# Tuning a nanobody against a bacterial STAS domain

The site on this bacterial STAS domain-containing protein poses a mixed chemical problem. Its helices place nonpolar side chains, which favor burial, beside acidic ones, which need water or hydrogen-bonding partners. A neighboring strand offers backbone groups for pairing. A binder has to cover the greasy patches without stranding the polar groups among them.

Target sequence: MPDFNISVREQNGVVIIDTDGYLNNVGGEIIASECYSQVDKGKKDFILNLEKSPVVNSIGVSIIIEIIEKLQDVNGSLSYFNLAPIVDKTFSIMGLTKYSTIYTNEAEALKNLTG

Starting nanobody (VHH) sequence: EVQLVESGGGLVQPGGSLRLSCAASGFSLDDYLGIHWVRRAPGKGEELVARIFPKYGTTYYADSVKGRFTISADISKNTAYLQMNSLRVEDTAVYYCARLEIIPVTPGTYSAFMHWGQGTLVTVSS

Predicted complex (target, then binder):
């Protein structure tokens, strides 16, 4: 069984990463690796689909914070949609929403990032 | 073929130092993935001790080792290190080097598996 899965898509220059698994150090790391690889290819705006990642831990969240900080270096952005309520609350309590945006769904995220 | 070979474990007295090495082959440390040191003590689960992203130099340390252990990487030698200072009896464990292996499933879809080395035993005892 794999520890974590991602699917990577692109729409109008925005990279969309669909995740499946526990957002711990493993989950955070593959997301970070993909984001940094895409930054080297000139991308800067990223959306995480967290529908299939309803559980997080503090190490996974700390890696998401690292991604936010790295994206700031290229004037990029990190956004999310389909968060489980506990993940949404965790992100809010830990201050991630001060530096990134939670959208209701993919269409809303894309509209705000491209429009 | 991805391989991680740990070395440097052994018996040491409390307060002593050891340096563990993790020689990597089959991939370059100059990628976007981290090298992890994980330990397993008798009767306990796994603890992530430290992680480095060698390309960016970004590190993580467990609270239990912060200030005493230092993780580093030498990309030119494709090797990661764990310098363990001020060792305590509680640091006794088998230490594993680990790294994600990413496998494409279909175009644009990837699965991740943790790849482990064989482990090296560290015993801290009087």
């Amino acid at each position: 069984m794999p520890d974590f899965n991602i699917s990577v898509r692109e729409q109008n220059g925005v990279v969309i990463i669909d995740t499946d698994g526990y957002l711990n150090n493993v989950g955070g790391e593959i997301i970070a690796s993909e984001c940094y690889s895409q930054v080297d290819k000139g991308k800067k705006d990223f959306i995480l689909n967290l529908e299939k990642s309803p559980v997080v831990n503090s190490i996974g969240v700390s890696i998401i914070i690292e991604i936010i900080e790295k994206l700031q270096d290229v004037n990029g952005s990190l956004s999310y949609f389909n968060l489980a309520p506990i993940v949404d609350k965790t992100f809010s309590i830990m201050g991630l929403t001060k530096y990134s945006t939670i959208y209701t769904n993919e269409a809303e995220a894309l509209k705000n990032l491209t429009g | 073929e991805v391989q991680l070979v740990e070395s440097g474990g052994g018996l040491v007295q409390p307060g002593g130092s050891l340096r563990l090495s993790c020689a990597a082959s089959g991939f370059s440390l100059d990628d976007y993935l981290g090298i992890h040191w994980v330990r397993r003590a008798p009767g306990k689960g796994e603890e992530l001790v430290a992680r480095i992203f060698p390309k960016y130099g970004t590190t993580y340390y467990a609270d239990s080792v912060k200030g005493r252990f230092t993780i580093s990487a030498d990309i030119s030698k494709n090797t990661a290190y764990l310098q363990m200072n001020s060792l305590r009896v509680e640091d006794t464990a088998v230490y594993y080097c680990a790294r994600l292996e990413i496998i494409p499933v279909t175009p644009g879809t990837y699965s991740a598996f943790m790849h482990w080395g064989q482990g090296t035993l560290v015993t801290v005892s009087s």

Residues are numbered sequentially along each chain, without an antibody numbering scheme. All structures, and every verdict on whether a swap strengthened, weakened or maintained binding, came from computation rather than measurement.

In the starting model, the nanobody's CDR1 and CDR2 loops met the target's helices, while CDR3 touched a helix and ran along the strand. Each design made one swap in the best sequence so far, called the current lead.

## 1. A112D

The CDR3 swap A112D gave a large predicted loss. The binder's Ala112 had formed backbone hydrogen bonds with target Asp3 and Phe4, whereas the variant could not be placed reliably. A carboxylate may have been hard to accommodate at this close approach, especially near the target's acidic Asp3.

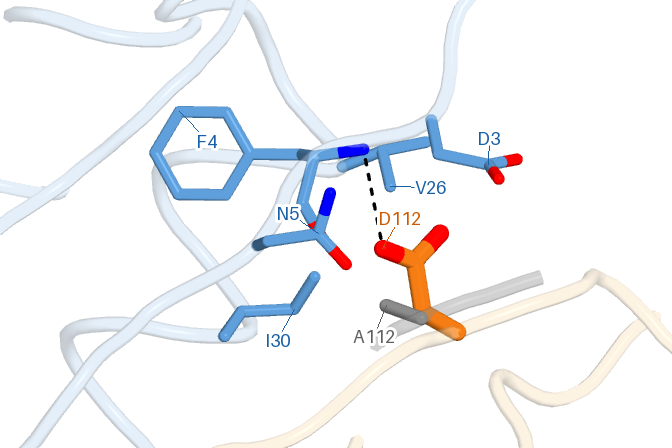
The A112D swap, with the old side chain in gray, the new one in orange, and target Asp3, Phe4, Asn5, Val26 and Ile30 in blue. Here and below, any dashes link polar atoms that lie close in one sampled model; only those that persist from model to model count as bonds in the text.

## 2. M114H

With M114H, also in CDR3, computed binding went down sharply. The binder's Met114 had rested against target Val26, and the histidine version yielded no dependable binding geometry. Flexible, nonpolar methionine probably suited the valine better than a rigid, polar ring did.

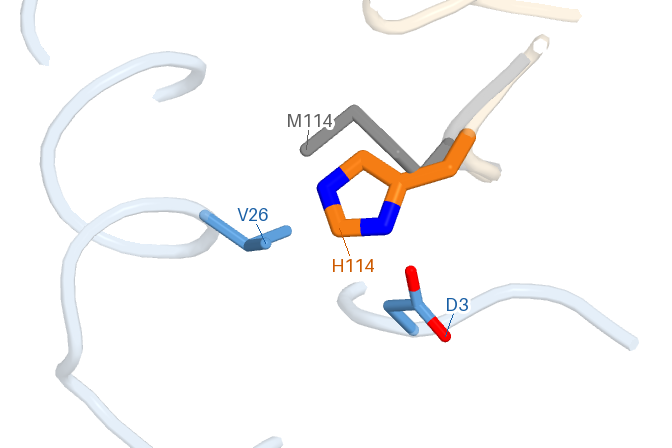
The M114H swap beside target Asp3 and Val26.

## 3. R51I

R51I, in CDR2, scored above the starting design and became the current lead. The binder's Arg51 had formed a salt bridge with target Glu66, while Ile51 lay against target Asn25 instead. Binder His36 also gained a hydrogen bond and packing with that asparagine, and binder Tyr60 reached target Ser62.

Exposed salt bridges often contribute little, because both charges must give up water to pair. The compact isoleucine may have let its neighbors settle closer, more than repaying the lost bridge.

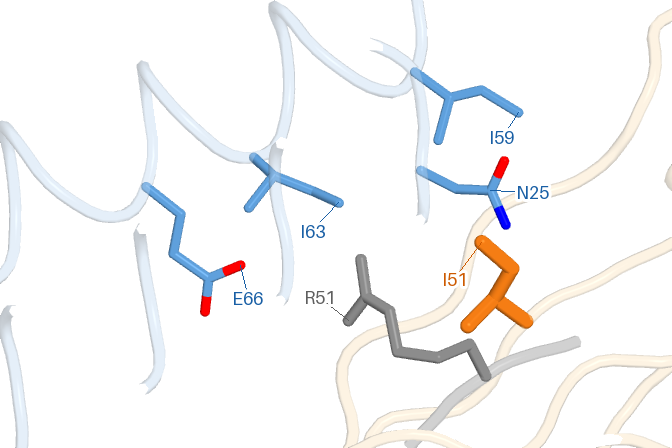
The R51I swap with target Asn25, Ile59, Ile63 and Glu66.

## 4. F113S

F113S, in CDR3, brought a predicted gain and was carried forward alongside R51I. The binder's Phe113 had leaned on target Pro2, whereas Ser113 only grazed target Asp3. Binder Ser111 also lost its contact with that proline, and the backbones of binder Ala112 and Met114 lost hydrogen bonds to the aspartate. These losses do not explain the improvement, though they suggest that those particular contacts near the target's N-terminus were dispensable.

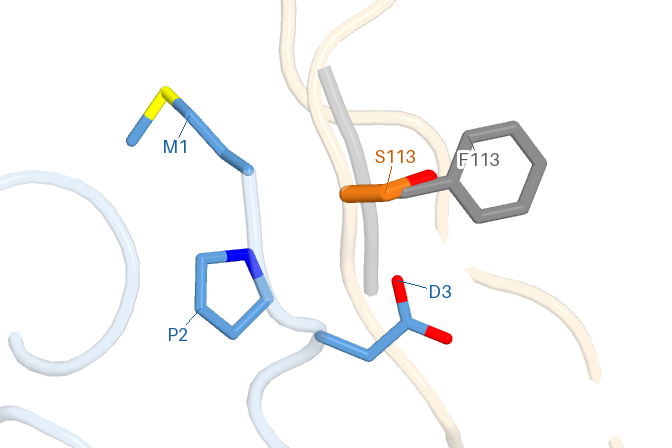
The F113S swap near target Met1, Pro2 and Asp3.

## 5. I102V

The CDR3 swap I102V scored below the current lead. Both isoleucine and valine touched target Ile30, so the partner stayed the same. Valine is one carbon smaller and probably covered this nonpolar spot less completely.

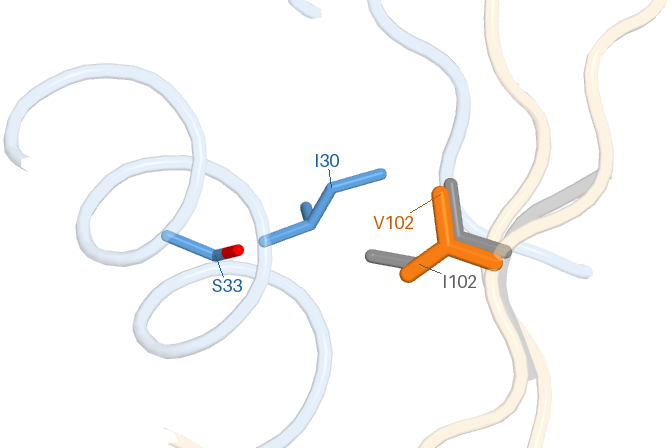
The I102V swap with target Ile30 and Ser33.

## 6. I51R

I51R, which restored the original CDR2 arginine, was predicted to be strongly damaging. The salt bridge to target Glu66 returned in place of isoleucine's contact with target Asn25, and binder Tyr32 added packing against target Asp40. However, binder His36 lost its hydrogen bond to target Asn25, and binder Tyr60 lost touch with target Ser62 and Ile63. As in design 3, the surrounding fit seemed to matter more than the charge pair.

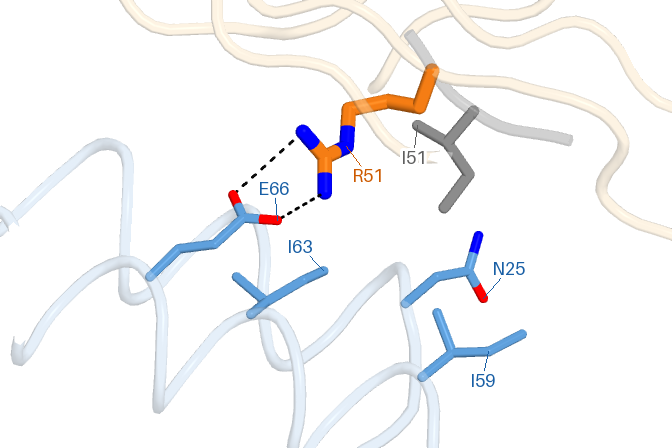
The I51R swap among target Asn25, Ile59, Ile63 and Glu66.

## 7. F53E

Computed binding fell steeply with F53E in CDR2. The ring of binder Phe53 had lain against target Glu29, and no trustworthy pose emerged for the variant. The swap removed a broad packing surface and would have put two negative charges close together, either of which could have hurt.

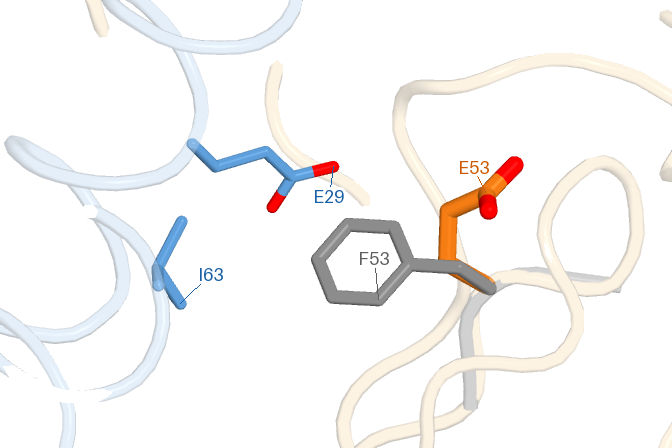
The F53E variant laid onto the earlier design's pose, with target Glu29 and Ile63.

## 8. Y32D

In CDR1, Y32D produced a large predicted loss. The binder's Tyr32 had contacted target Tyr36 and hydrogen-bonded to target Asp40, but with aspartate the complex could not be modelled with confidence. Aspartate offers little nonpolar surface and may have been repelled by the target's Asp40.

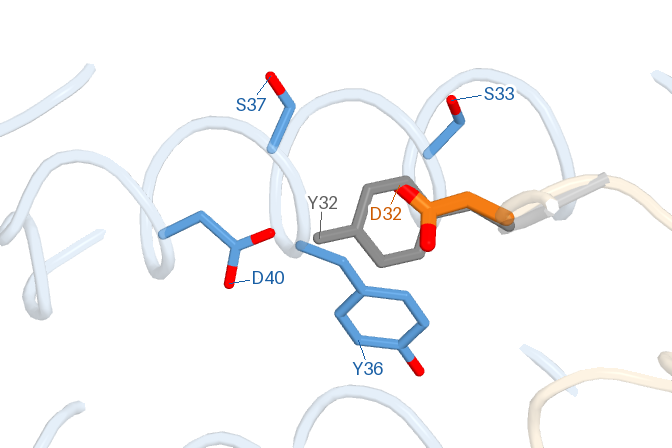
The Y32D variant laid onto the earlier design's pose, with target Ser33, Tyr36, Ser37 and Asp40.

## 9. G34Y

The design carrying G34Y in CDR1 scored far below the current lead. Binder Tyr34 kept glycine's backbone hydrogen bond to target Glu29, packed against that residue and added a hydrogen bond to target Glu66. Binder Tyr60 bonded to the latter glutamate too.

Meanwhile, binder Leu33 and Phe53 both lost contact with target Glu29, and the phenylalanine met target Tyr36 instead. The added bulk apparently made its contacts by displacing more valuable ones.

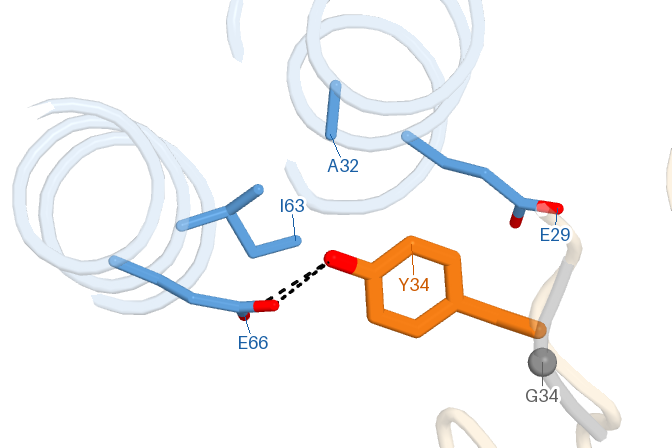
The G34Y swap with target Glu29, Ala32, Ile63 and Glu66.

## 10. F53V

F53V, in CDR2, was predicted to be severely damaging. Where binder Phe53 had covered target Glu29, valine left the nanobody without a convincing placement. Because valine is uncharged, repulsion could not account for both losses at this position. The ring's size and flat shape probably mattered.

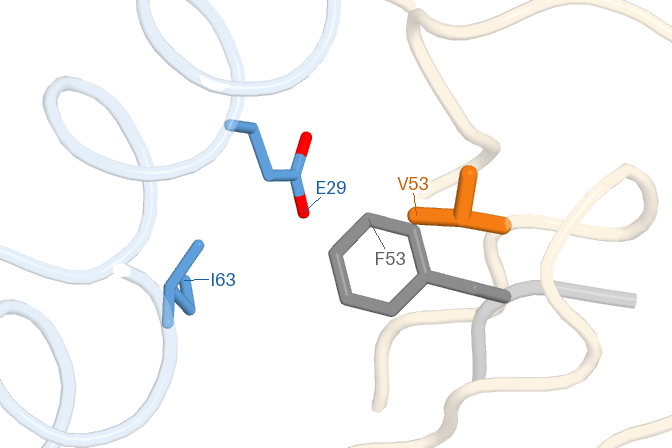
The F53V swap beside target Glu29 and Ile63.

## 11. I102S

I102S, in CDR3, sent computed binding far down. Unlike isoleucine, which touched target Ile30, serine found no consistent partner. Binder Leu33, His36 and Tyr110 also lost packing with target Glu29, Asn25 and Val8, respectively. New contacts from binder Phe53 to target Ala32 and Tyr36 did not compensate, nor did a salt bridge from binder Lys55 to target Asp40. The decline from isoleucine through valine to serine suggested a need for nonpolar bulk here.

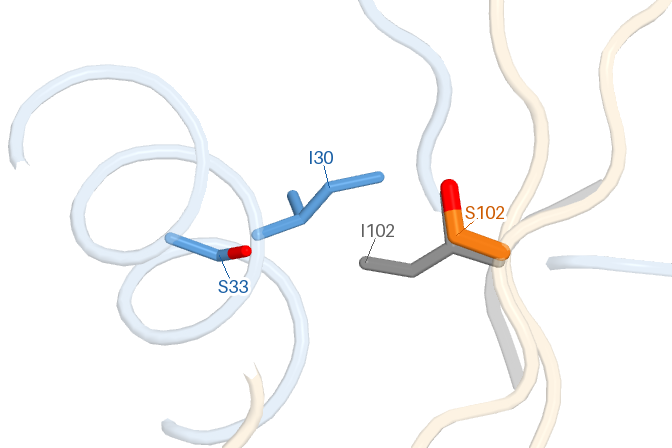
The I102S swap near target Ile30 and Ser33.

## 12. Y56I

The CDR2 swap Y56I was predicted to be tolerated, scoring about level with the current lead, and was not kept. Binder Tyr56 had touched target Tyr36 and Lys70, and isoleucine retained only the first. New packing of binder Tyr32 against target Asp40, and of binder Thr58 against target Glu66, may have made up the difference.

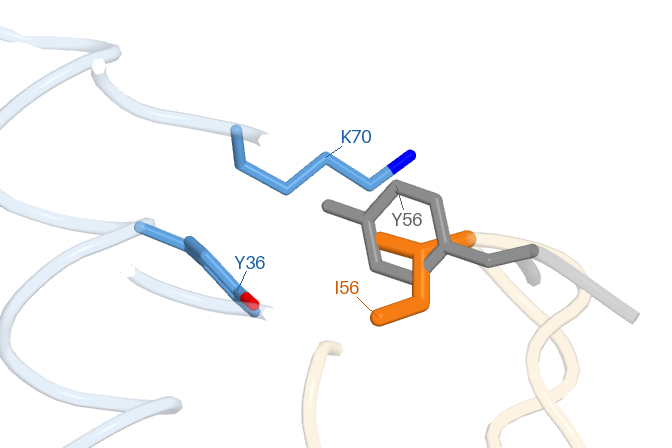
The Y56I swap with target Tyr36 and Lys70.

## 13. F53H

F53H, in CDR2, led to a large predicted loss. Like phenylalanine, binder His53 lay against target Glu29, and it even added a hydrogen bond to it, so the contacts alone do not explain the result. Taken with glutamate and valine, histidine pointed to a need for a side chain that was both large and nonpolar.

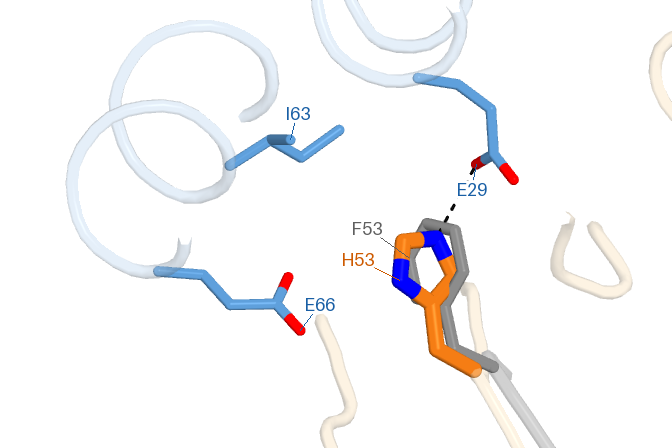
The F53H swap with target Glu29, Ile63 and Glu66.

## 14. G34H

With G34H in CDR1, computed binding dropped sharply. Binder Gly34 had hydrogen-bonded to target Glu29 through its backbone, while the variant's position on the target was uncertain. As with tyrosine, a ring probably crowded a spot where the main chain approached the target closely.

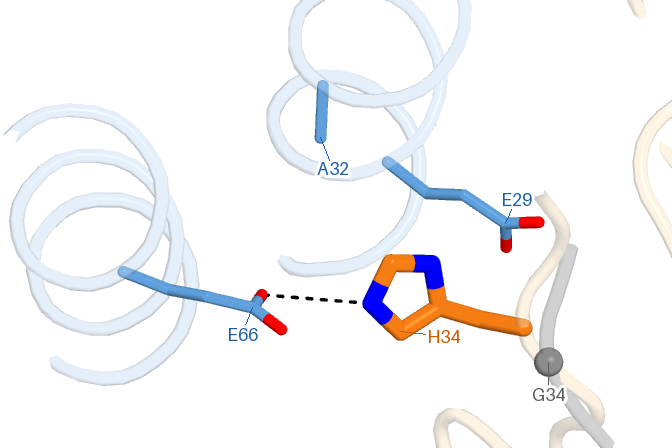
The G34H swap near target Glu29, Ala32 and Glu66.

## 15. Y32L

Y32L, in CDR1, left computed binding essentially unchanged, and the current lead stayed in place. Binder Leu32 met target Ser37, replacing tyrosine's contact with target Tyr36 and its hydrogen bond to target Asp40. That bond therefore seemed optional, and the earlier loss with aspartate more likely reflected added charge or reduced nonpolar surface.

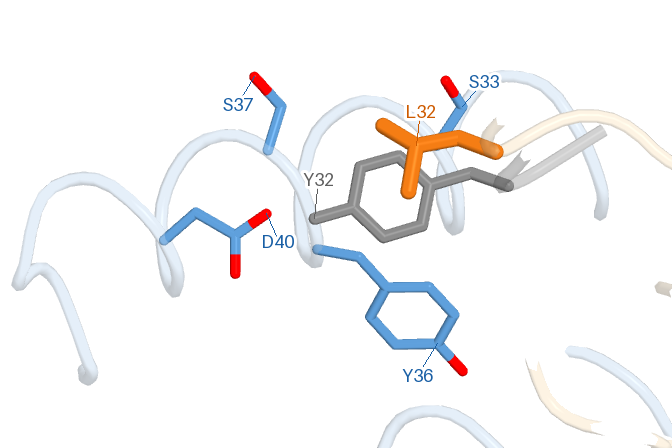
The Y32L swap with target Ser33, Tyr36, Ser37 and Asp40.

## The resulting nanobody

The best design overall was design 4, carrying R51I+F113S. It scored far above the start, and its interface was predicted with moderate confidence.

Final sequence: EVQLVESGGGLVQPGGSLRLSCAASGFSLDDYLGIHWVRRAPGKGEELVAIIFPKYGTTYYADSVKGRFTISADISKNTAYLQMNSLRVEDTAVYYCARLEIIPVTPGTYSASMHWGQGTLVTVSS

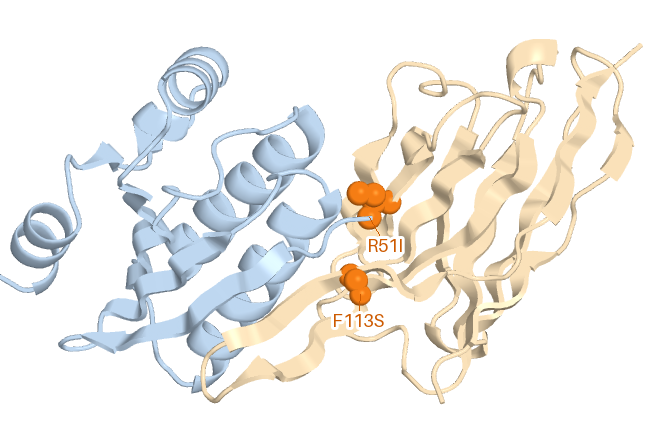
The final complex, with the target in pale blue, the binder in pale orange and the side chains changed by R51I+F113S as orange spheres.

## What this target wants from a binder

The predictions favor a close fit around target Glu29, with hydrogen bonds from binder His36 and the Gly34 backbone, and packing from binder Leu33, Phe53 and Leu100. Glycine at 34 and phenylalanine at 53 scored far above every replacement tried. Nearby, the models prefer isoleucine to arginine at binder position 51, against target Asn25, with binder Tyr60 covering target Ile59, Ser62 and Ile63.

In CDR3, they favor nonpolar side chains, with Ile102 and Ala112 against target Ile30 and Met114 against target Val26. Serine is preferred to phenylalanine at binder position 113. Binder Gly108, Tyr110 and Ala112 paired with the target strand through their backbones, although the first two were never varied. Binder positions 32 and 56 appear more forgiving, accepting leucine and isoleucine, respectively, in place of tyrosine.

On the binder, the predictions argue against acidic side chains at 32, 53 and 112, bulky rings at 34, smaller residues at 53 and 102, and histidine at 114. They also disfavor gaining a salt bridge or hydrogen bond at the expense of the packing around it.